Researcher: The starting design is an 81-residue minibinder against a bacterial methylated-DNA--protein-cysteine methyltransferase, a DNA repair protein.

Target: MIAMATDEAICVLDFLDQTTWYRDQAEVLLRLEAKDMEQENALLLELEKQLKEYFAKERKEFTLPITLVGTPFQEEVWKVLQTIPYGETRTYKEQAIAVGNPKGVRAVANANSKNRLSIIVPCHRVIGSNGTLIGYAGGLSRKEFLLNLEKSNS

Starting design: DDDEEVVQAVIVPAPRRSRDDEDEVDAELLVLVRNRRGRTRIKSRPIRVPVRLGRLIMRRGGVFVDPNGDRPLPTVSIRRI

Backbone model:
Amino acid sequence: MIAMATDEAICVLDFLDQTTWYRDQAEVLLRLEAKDMEQENALLLELEKQLKEYFAKERKEFTLPITLVGTPFQEEVWKVLQTIPYGETRTYKEQAIAVGNPKGVRAVANANSKNRLSIIVPCHRVIGSNGTLIGYAGGLSRKEFLLNLEKSNS
Amino acid sequence: DDDEEVVQAVIVPAPRRSRDDEDEVDAELLVLVRNRRGRTRIKSRPIRVPVRLGRLIMRRGGVFVDPNGDRPLPTVSIRRI
Repeated sequence: MIAMATDEAICVLDFLDQTTWYRDQAEVLLRLEAKDMEQENALLLELEKQLKEYFAKERKEFTLPITLVGTPFQEEVWKVLQTIPYGETRTYKEQAIAVGNPKGVRAVANANSKNRLSIIVPCHRVIGSNGTLIGYAGGLSRKEFLLNLEKSNS
Repeated sequence: DDDEEVVQAVIVPAPRRSRDDEDEVDAELLVLVRNRRGRTRIKSRPIRVPVRLGRLIMRRGGVFVDPNGDRPLPTVSIRRI
């Protein structure tokens, strides 16, 4: 995975083979009016530790400071995602209702697809109304893997 | 749109490639603009760039275009994990 952080918060966590990670990097740097640098960062070291614990089924929640970097609507959608507990799921319709836009299922799904913080902001926990996996920026096999991992440890 | 100031721009790989020719490749220009009220947005448009720049973009991830030169920017740490 590839990650980015300010001195104060994690702002990007993407899969390396995710075709959208370059755009996430660019959009975050543009909105923060910043440049990237490959350097040591204590938050990124702690993120690596917590991700290892998550994949080992030893961690259910992340205790890292994060910042959501997007449009106001995207950030609102991503904040609602953070309310979905580990091992649980919501439908896109339920997410749209929780955002306060019950008719905006497509807009919510599009915002989910632009999530900057894989796993930590749990867009993988949103599924189709029949329990089907509709989309995931990291790919549907990863979405299924993450859901099964969490369900097996719930 | 006419009152928007360009703050920063970056060239990234195209989201969908049509086709390359021998001299140019597809890319996307992302532009941060700010209006008189201080609100910002990102505009995007397709562009064609020289092949050498396209190779750099694919290797590095994106190439920033600084319309105002040498202004120092805060840094964001990046790490493969």

How does it sit?

Modeller: The structures and binding outcomes here are all computed by a model, not measured. The binder's C-terminal strand, T75 to I81, runs between two target strands, making backbone hydrogen bonds with M1, A3 and A5 on one side and K35 and M37 on the other. Binder V10, P13, L30, L32 and I42 rest against the target helix that runs from W21 to L32. Binder E28, R34 and R79 form salt bridges with target R23, E33 and E48, respectively.

Researcher: Round 1 changes the binder by G62->N/I78->K. What happens?

Modeller: The pair is predicted to improve binding. Binder G62, in a loop, has no stable contact, whereas asparagine hydrogen-bonds to target D36. On the C-terminal strand, lysine keeps isoleucine's packing against target I2 and M4, and adds a salt bridge to D36 and a backbone bond to Q39. Giving the acidic D36 polar partners plausibly helps, though neither change can take sole credit. This design becomes the incumbent, the best so far, on which further changes are made.

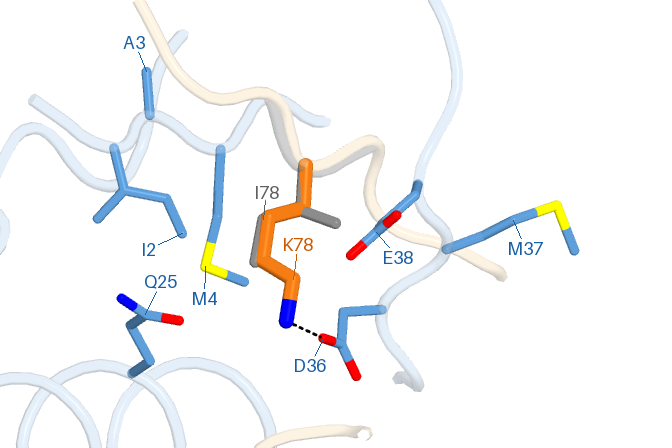
I78->K near target I2, M4 and D36, with the old side chain gray, the new one orange and target residues blue. Throughout, dashed lines are the polar contacts of just the one model drawn; a bond that most other predictions lack is treated as absent in the text.

Researcher: What does V12->T/V76->I do in round 2?

Modeller: The modelled interaction gets weaker, so the incumbent stays. Binder position 12, on the first strand, only grazes target Y22 and A26 with either side chain. Binder V76 packs against target M4, A5 and L29; isoleucine keeps these and its backbone bonds, and also reaches T6, L32 and A34. No lost contact explains the decline.

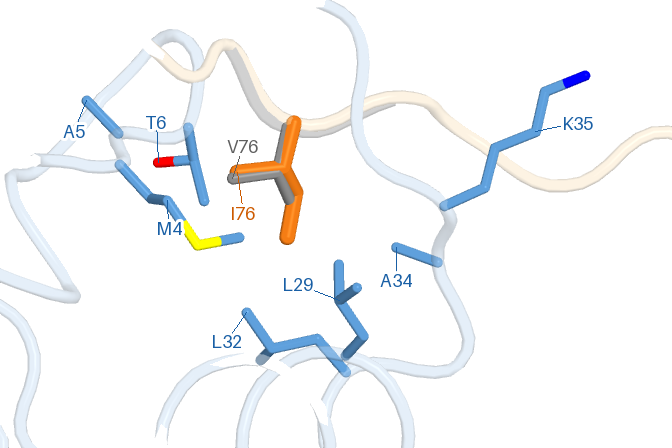
V76->I among target M4, A5, T6, L29, L32 and A34.

Researcher: Round 3 is P13->I/R34->Y.

Modeller: It is predicted to impair binding severely and is dropped. The model cannot place this binder reliably, so only the old contacts are known: binder P13 on the first strand lies against target Y22, and R34 on the second pairs with target E33. Losing proline's rigid ring, arginine's charge, or both could be responsible.

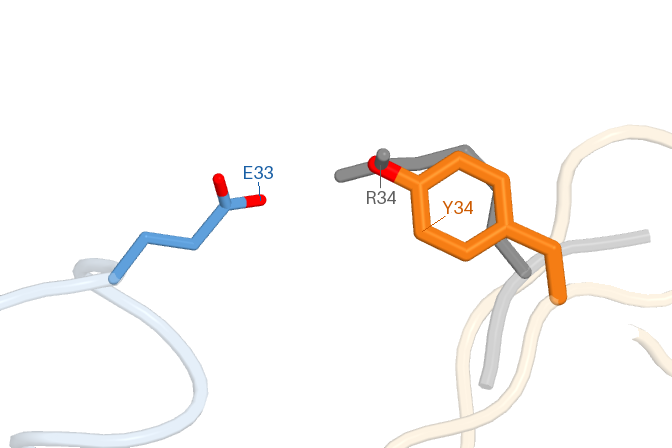
R34->Y beside target E33.

Researcher: And round 4, V10->W/E28->M?

Modeller: This variant is predicted to bind far more weakly and is set aside, with no dependable binding arrangement to inspect. In the incumbent, binder V10 touches target L30, and binder E28 pairs with target R23. Tryptophan may be too bulky against the helix, and methionine cannot form a salt bridge, but the effects cannot be separated.

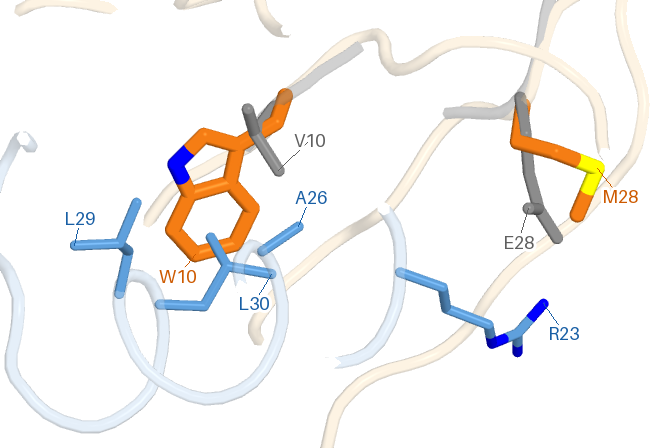
V10->W/E28->M laid onto the incumbent's pose, near target R23, A26, L29 and L30.

Researcher: How does R79->Q fare in round 5?

Modeller: Predicted binding is essentially unchanged, and arginine stays. Glutamine gives up the salt bridge to target E48 but preserves the backbone bond to target A3. This strand position seems not to need its charge.

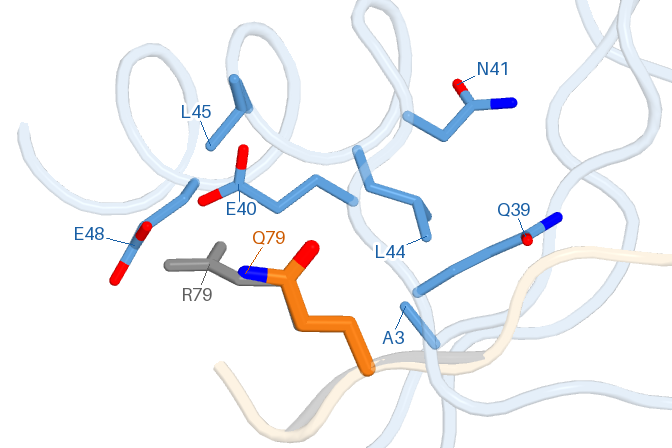
R79->Q near target A3, E40, L44 and E48.

Researcher: Round 6 brings F64->M/K78->M.

Modeller: Expected affinity is about the same, so neither is kept. Binder F64, on the fourth strand, packs against target L29 and K35, while methionine only brushes that area. Binder M78 loses the salt bridge to target D36 but retains the packing on I2 and M4 and the backbone bonds. Unless the changes offset each other, neither the ring nor the charge is essential.

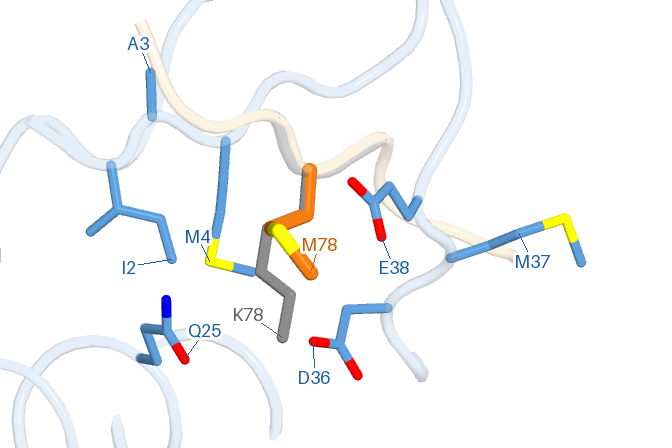
K78->M near target I2, M4, D36 and E38.

Researcher: What about P13->K in round 7?

Modeller: It is expected to reduce affinity, and proline stays. Proline rests against target Y22, whereas lysine finds no lasting partner; binder F64 also loses touch with target K35. A compact, rigid ring probably suits the tyrosine better than a flexible, charged chain does. That would also fit round 3, although R34 changes there too.

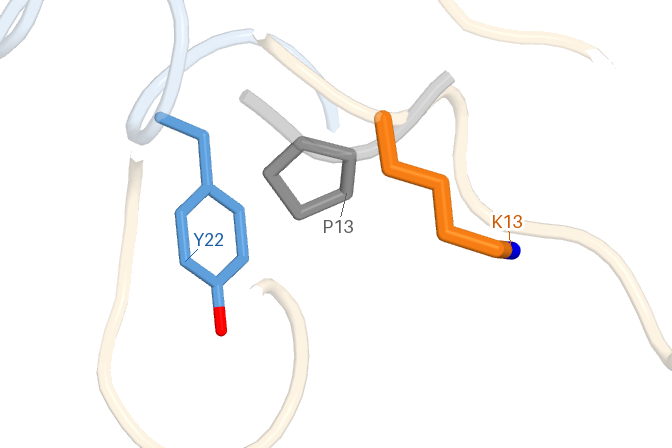
P13->K beside target Y22.

Researcher: Round 8 is L30->F on the binder.

Modeller: This one is predicted to strengthen binding. The leucine, on the second strand, barely reaches the target helix in the incumbent, while phenylalanine packs against target R23, A26 and E27. Its broad ring likely covers the small alanine and the nonpolar stems of the charged neighbours. Binder V10, V12 and L32 also gain packing on target A26, Y22 and E33, respectively. The salt bridge from binder E28 to target R23 disappears, so it looks dispensable here. F30 joins the incumbent.

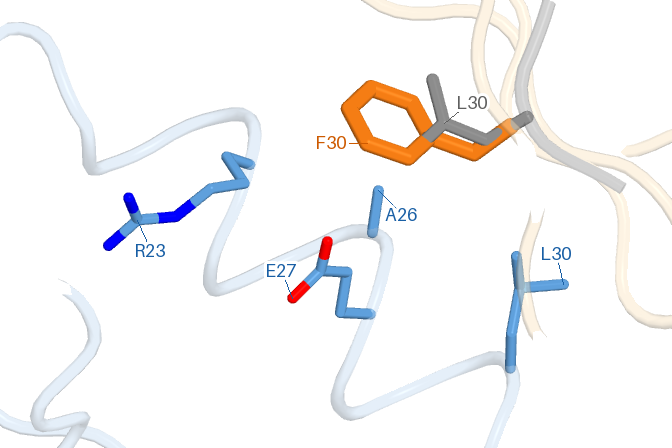
Binder L30->F against target R23, A26, E27 and L30.

Researcher: What comes of Q8->N/V76->K in round 9?

Modeller: The modelled interaction gets much weaker, and the pair is discarded. No trustworthy pose emerges. Binder Q8, on the first strand, normally touches target L30, and V76 sits among the nonpolar target M4, A5 and L29. Burying a charge there would probably be costly, though shortening Q8 may contribute.

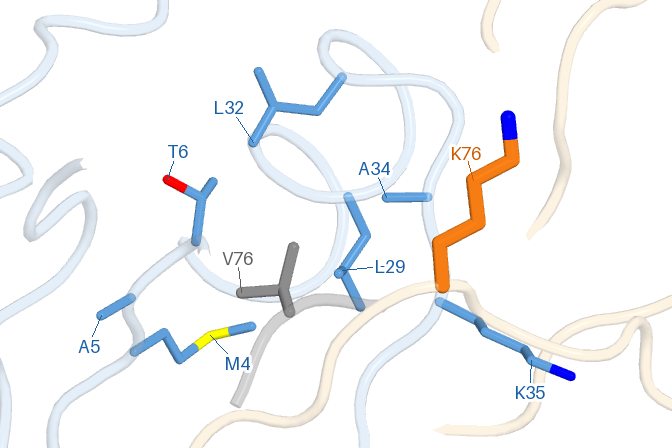
V76->K laid onto the incumbent's pose, among target M4, A5, L29, L32 and A34.

Researcher: Round 10 takes V76->I alone.

Modeller: Predicted binding holds level, and valine remains. Isoleucine again extends the packing to target T6, L32 and A34, so the site appears to accept a slightly larger hydrophobic residue without rewarding it. This casts suspicion on V12->T in round 2, although the incumbent has since changed.

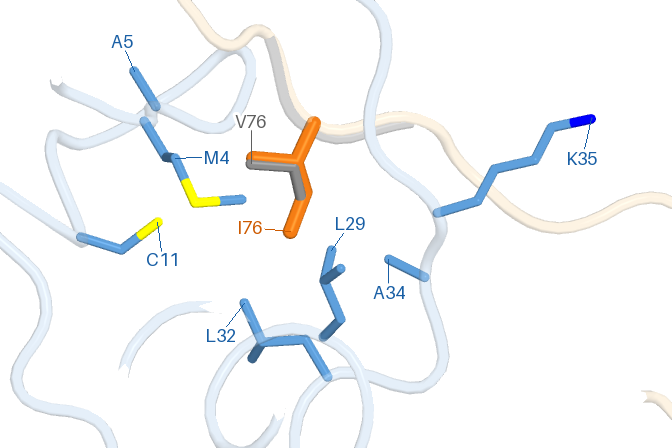
V76->I near target M4, A5, L29, L32 and A34.

Researcher: And K78->V/R79->V in round 11?

Modeller: There is no appreciable shift in expected affinity, so the incumbent stands. Binder V78 loses lysine's hydrogen bond to target Q25 and salt bridge to D36, yet still packs against I2, M4 and W21. Binder V79 loses the bridge to target E48 and picks up L44. Both keep their backbone bonds. Valine suits strands, and strand pairing with nonpolar packing seems sufficient here.

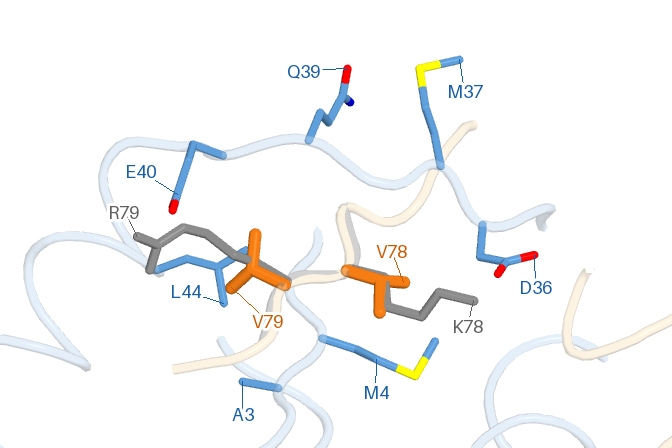
K78->V/R79->V near target A3, M4, D36, M37, E40 and L44.

Researcher: Round 12 is N62->L.

Modeller: The modelled interaction is about as strong as before, and the change is not adopted. In the incumbent, binder N62 hydrogen-bonds to target Q25 and D36. Leucine instead packs against Q25 and A26, and binder G61 loses its backbone bond to Q25. The new packing may compensate for the lost bonds.

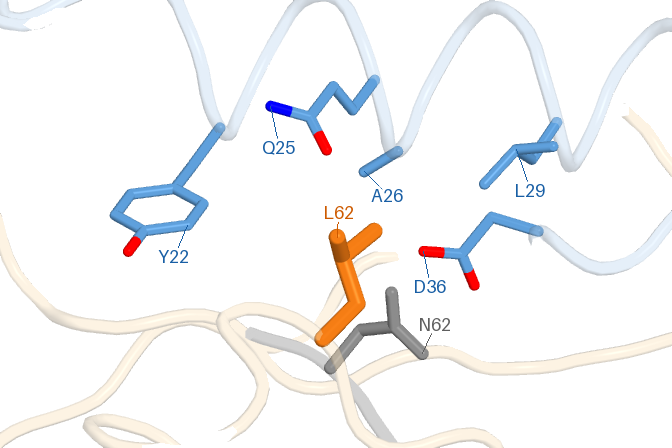
N62->L near target Q25, A26, L29 and D36.

Researcher: What does N62->S do in round 13?

Modeller: Serine is predicted to weaken binding, so asparagine stays. The shorter side chain still hydrogen-bonds to target D36 but no longer reaches Q25. Since asparagine and leucine both contact Q25, enough length to engage that residue may matter more than polarity.

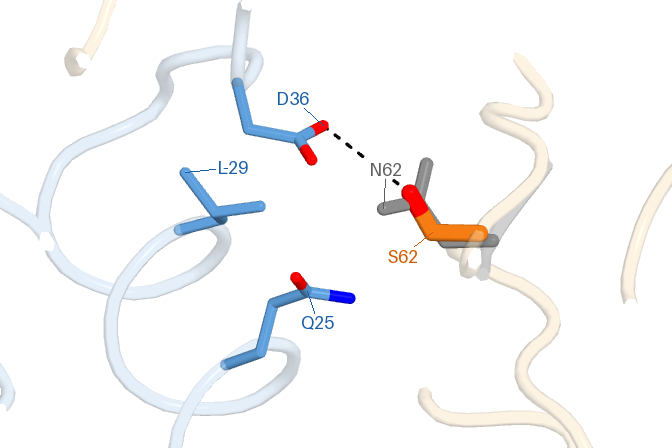
N62->S near target Q25, L29 and D36.

Researcher: Round 14 combines A9->E/F64->N.

Modeller: The design is predicted to bind more tightly and becomes the incumbent. Binder position 9, on the first strand, hardly touches target L30 before or after. At binder position 64, phenylalanine's packing on target L29, A34 and K35 gives way to a hydrogen bond from asparagine to the A34 backbone. Binder Q8 also bonds to that backbone and now packs against target E33. Satisfying the backbone of this target loop is a plausible benefit, but a contribution from E9 cannot be excluded.

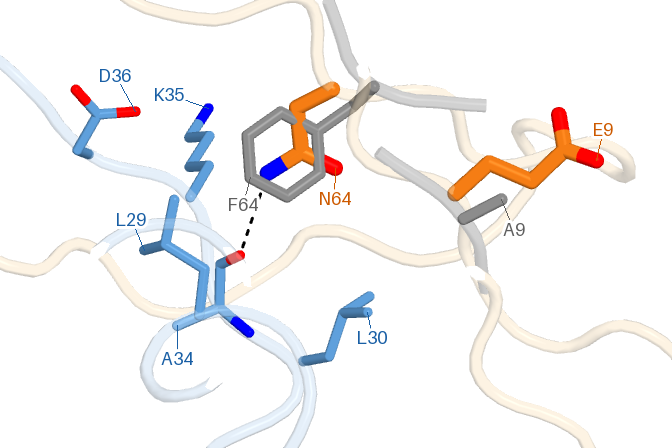
F64->N/A9->E near target L29, L30, A34 and K35.

Researcher: How about R17->P/D20->P in round 15?

Modeller: They are expected to reduce affinity sharply and are dropped. Both lie in a binder loop with no persistent target contact, before or after, so the contacts offer no explanation. Proline restricts the backbone and might distort the binder's fold.

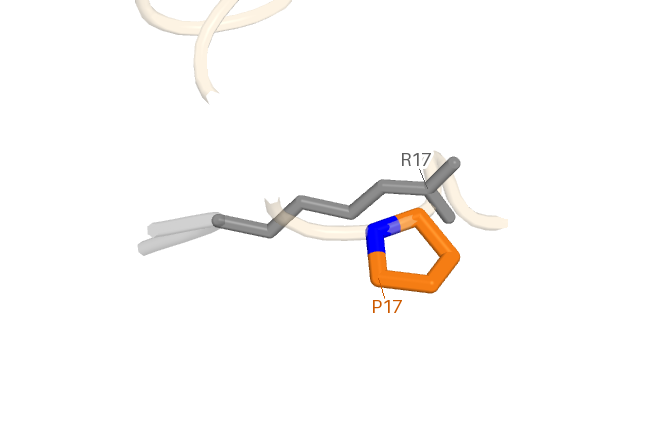
R17->P, with the old binder laid onto the new pose and no target residue close enough to draw.

Researcher: Round 16 is D1->N/V76->I.

Modeller: Predicted binding barely moves, and the incumbent is retained. The binder's first residue makes no steady target contact in either form. Binder I76 trades target L29 for L32 and A34 while keeping its backbone bonds, and binder I81 loses packing on target M1. Again, isoleucine brings no evident advantage.

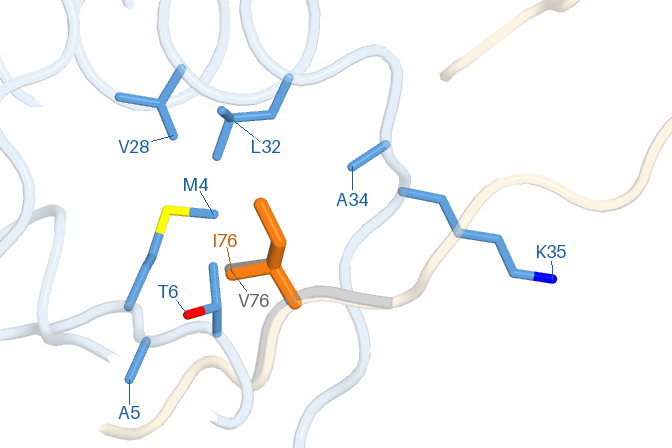
V76->I near target M4, A5, L32 and A34.

Researcher: What happens with V7->P/K78->R in round 17?

Modeller: The pair is predicted to impair binding greatly and is not kept. Binder V7 only skims target E33, and proline has no stable contact. Binder R78 loses the bond to target Q25 but preserves the D36 salt bridge, the backbone bonds and most packing. Nearby, binder L32 shifts from target E33 to R31, which binder T40 now also bonds to. These modest differences hardly explain such a drop. Proline lacks a backbone NH and may disrupt the first strand, though arginine is not tested alone.

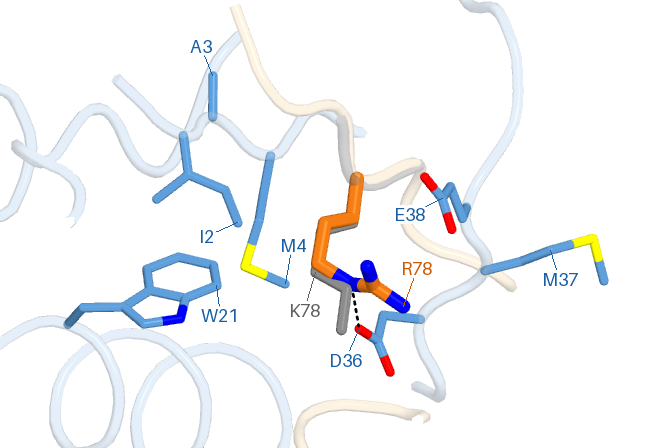
K78->R near target I2, M4, W21 and D36.

Researcher: And round 18, E9->I/R34->Y?

Modeller: The modelled interaction gets weaker, leaving the incumbent in place. Binder position 9 still only grazes target L30. Tyrosine replaces binder R34's salt bridge to target E33 with a hydrogen bond, and binder K78 loses packing on target D36. Both variants containing Y34 fare worse, which suggests that E33 prefers a positive partner, but each carries another change.

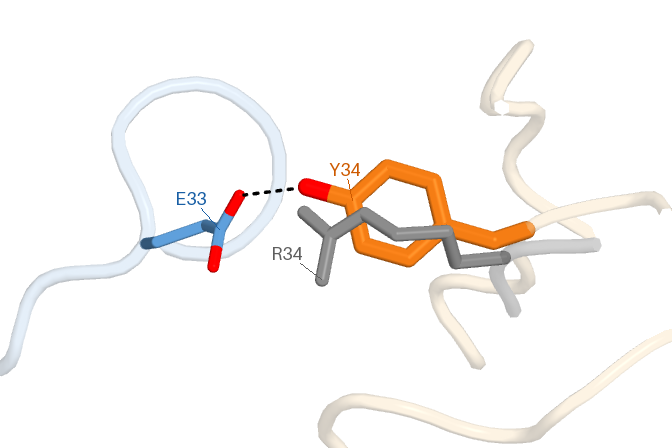
R34->Y next to target E33.

Researcher: Round 19 is S18->R/T40->S.

Modeller: Expected affinity stays much the same, and neither is adopted. Binder position 18, in a loop, and position 40, on the third strand, make no sustained target contact with either side chain, which fits the lack of effect.

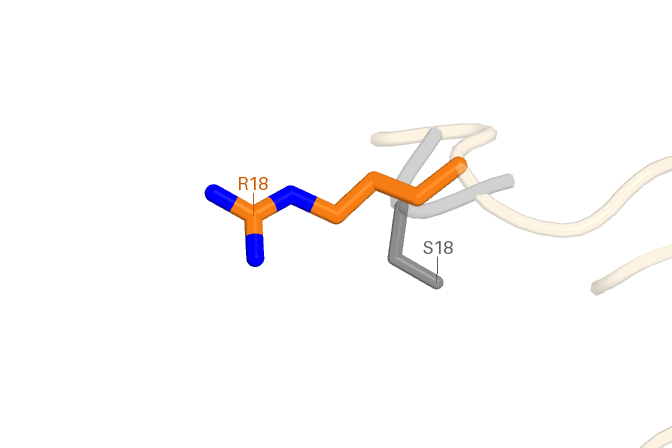
S18->R, with no target residue near enough to be drawn.

Researcher: Which design is best overall?

Modeller: The one from round 14, carrying A9->E/L30->F/G62->N/F64->N/I78->K. It is predicted to bind far more tightly than the starting design, and its interface is modelled with confidence.

Final design: DDDEEVVQEVIVPAPRRSRDDEDEVDAELFVLVRNRRGRTRIKSRPIRVPVRLGRLIMRRGNVNVDPNGDRPLPTVSKRRI

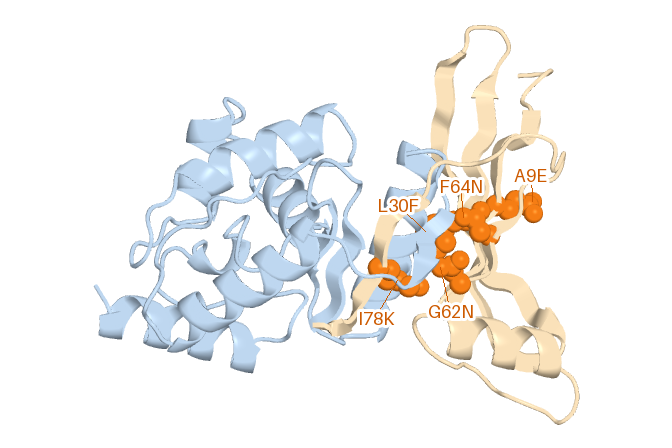
The whole final complex, with the target pale blue, the binder pale orange and side chains that differ from the start as orange spheres.

Researcher: So what does this target want from a binder?

Modeller: The predictions favor a strand paired by backbone bonds with the target's M1 to A5 and K35 to Q39 segments. Along it, binder position 76 suits valine or isoleucine, and I81 packs against target L47 and L51. Position 78 accepts lysine, methionine or valine, all of which pack on target I2 and M4. The salt bridges at 78 and 79 appear optional.

Against the target helix, the predictions favor phenylalanine at binder position 30, the one gain traced to a single change, and keeping P13 beside target Y22. Binder position 62 seems to need a side chain that reaches target Q25, such as asparagine or leucine. Binder Q8 and N64 offer hydrogen bonds to the target A34 backbone, and binder R34 complements target E33, though that evidence comes from paired changes.

On the binder, they argue against lysine at 13 and serine at 62. With less certainty, because other changes accompany them, they also disfavor a charge at 76, great bulk at 10, threonine at 12, tyrosine at 34, and new prolines in the first strand or the loop after it.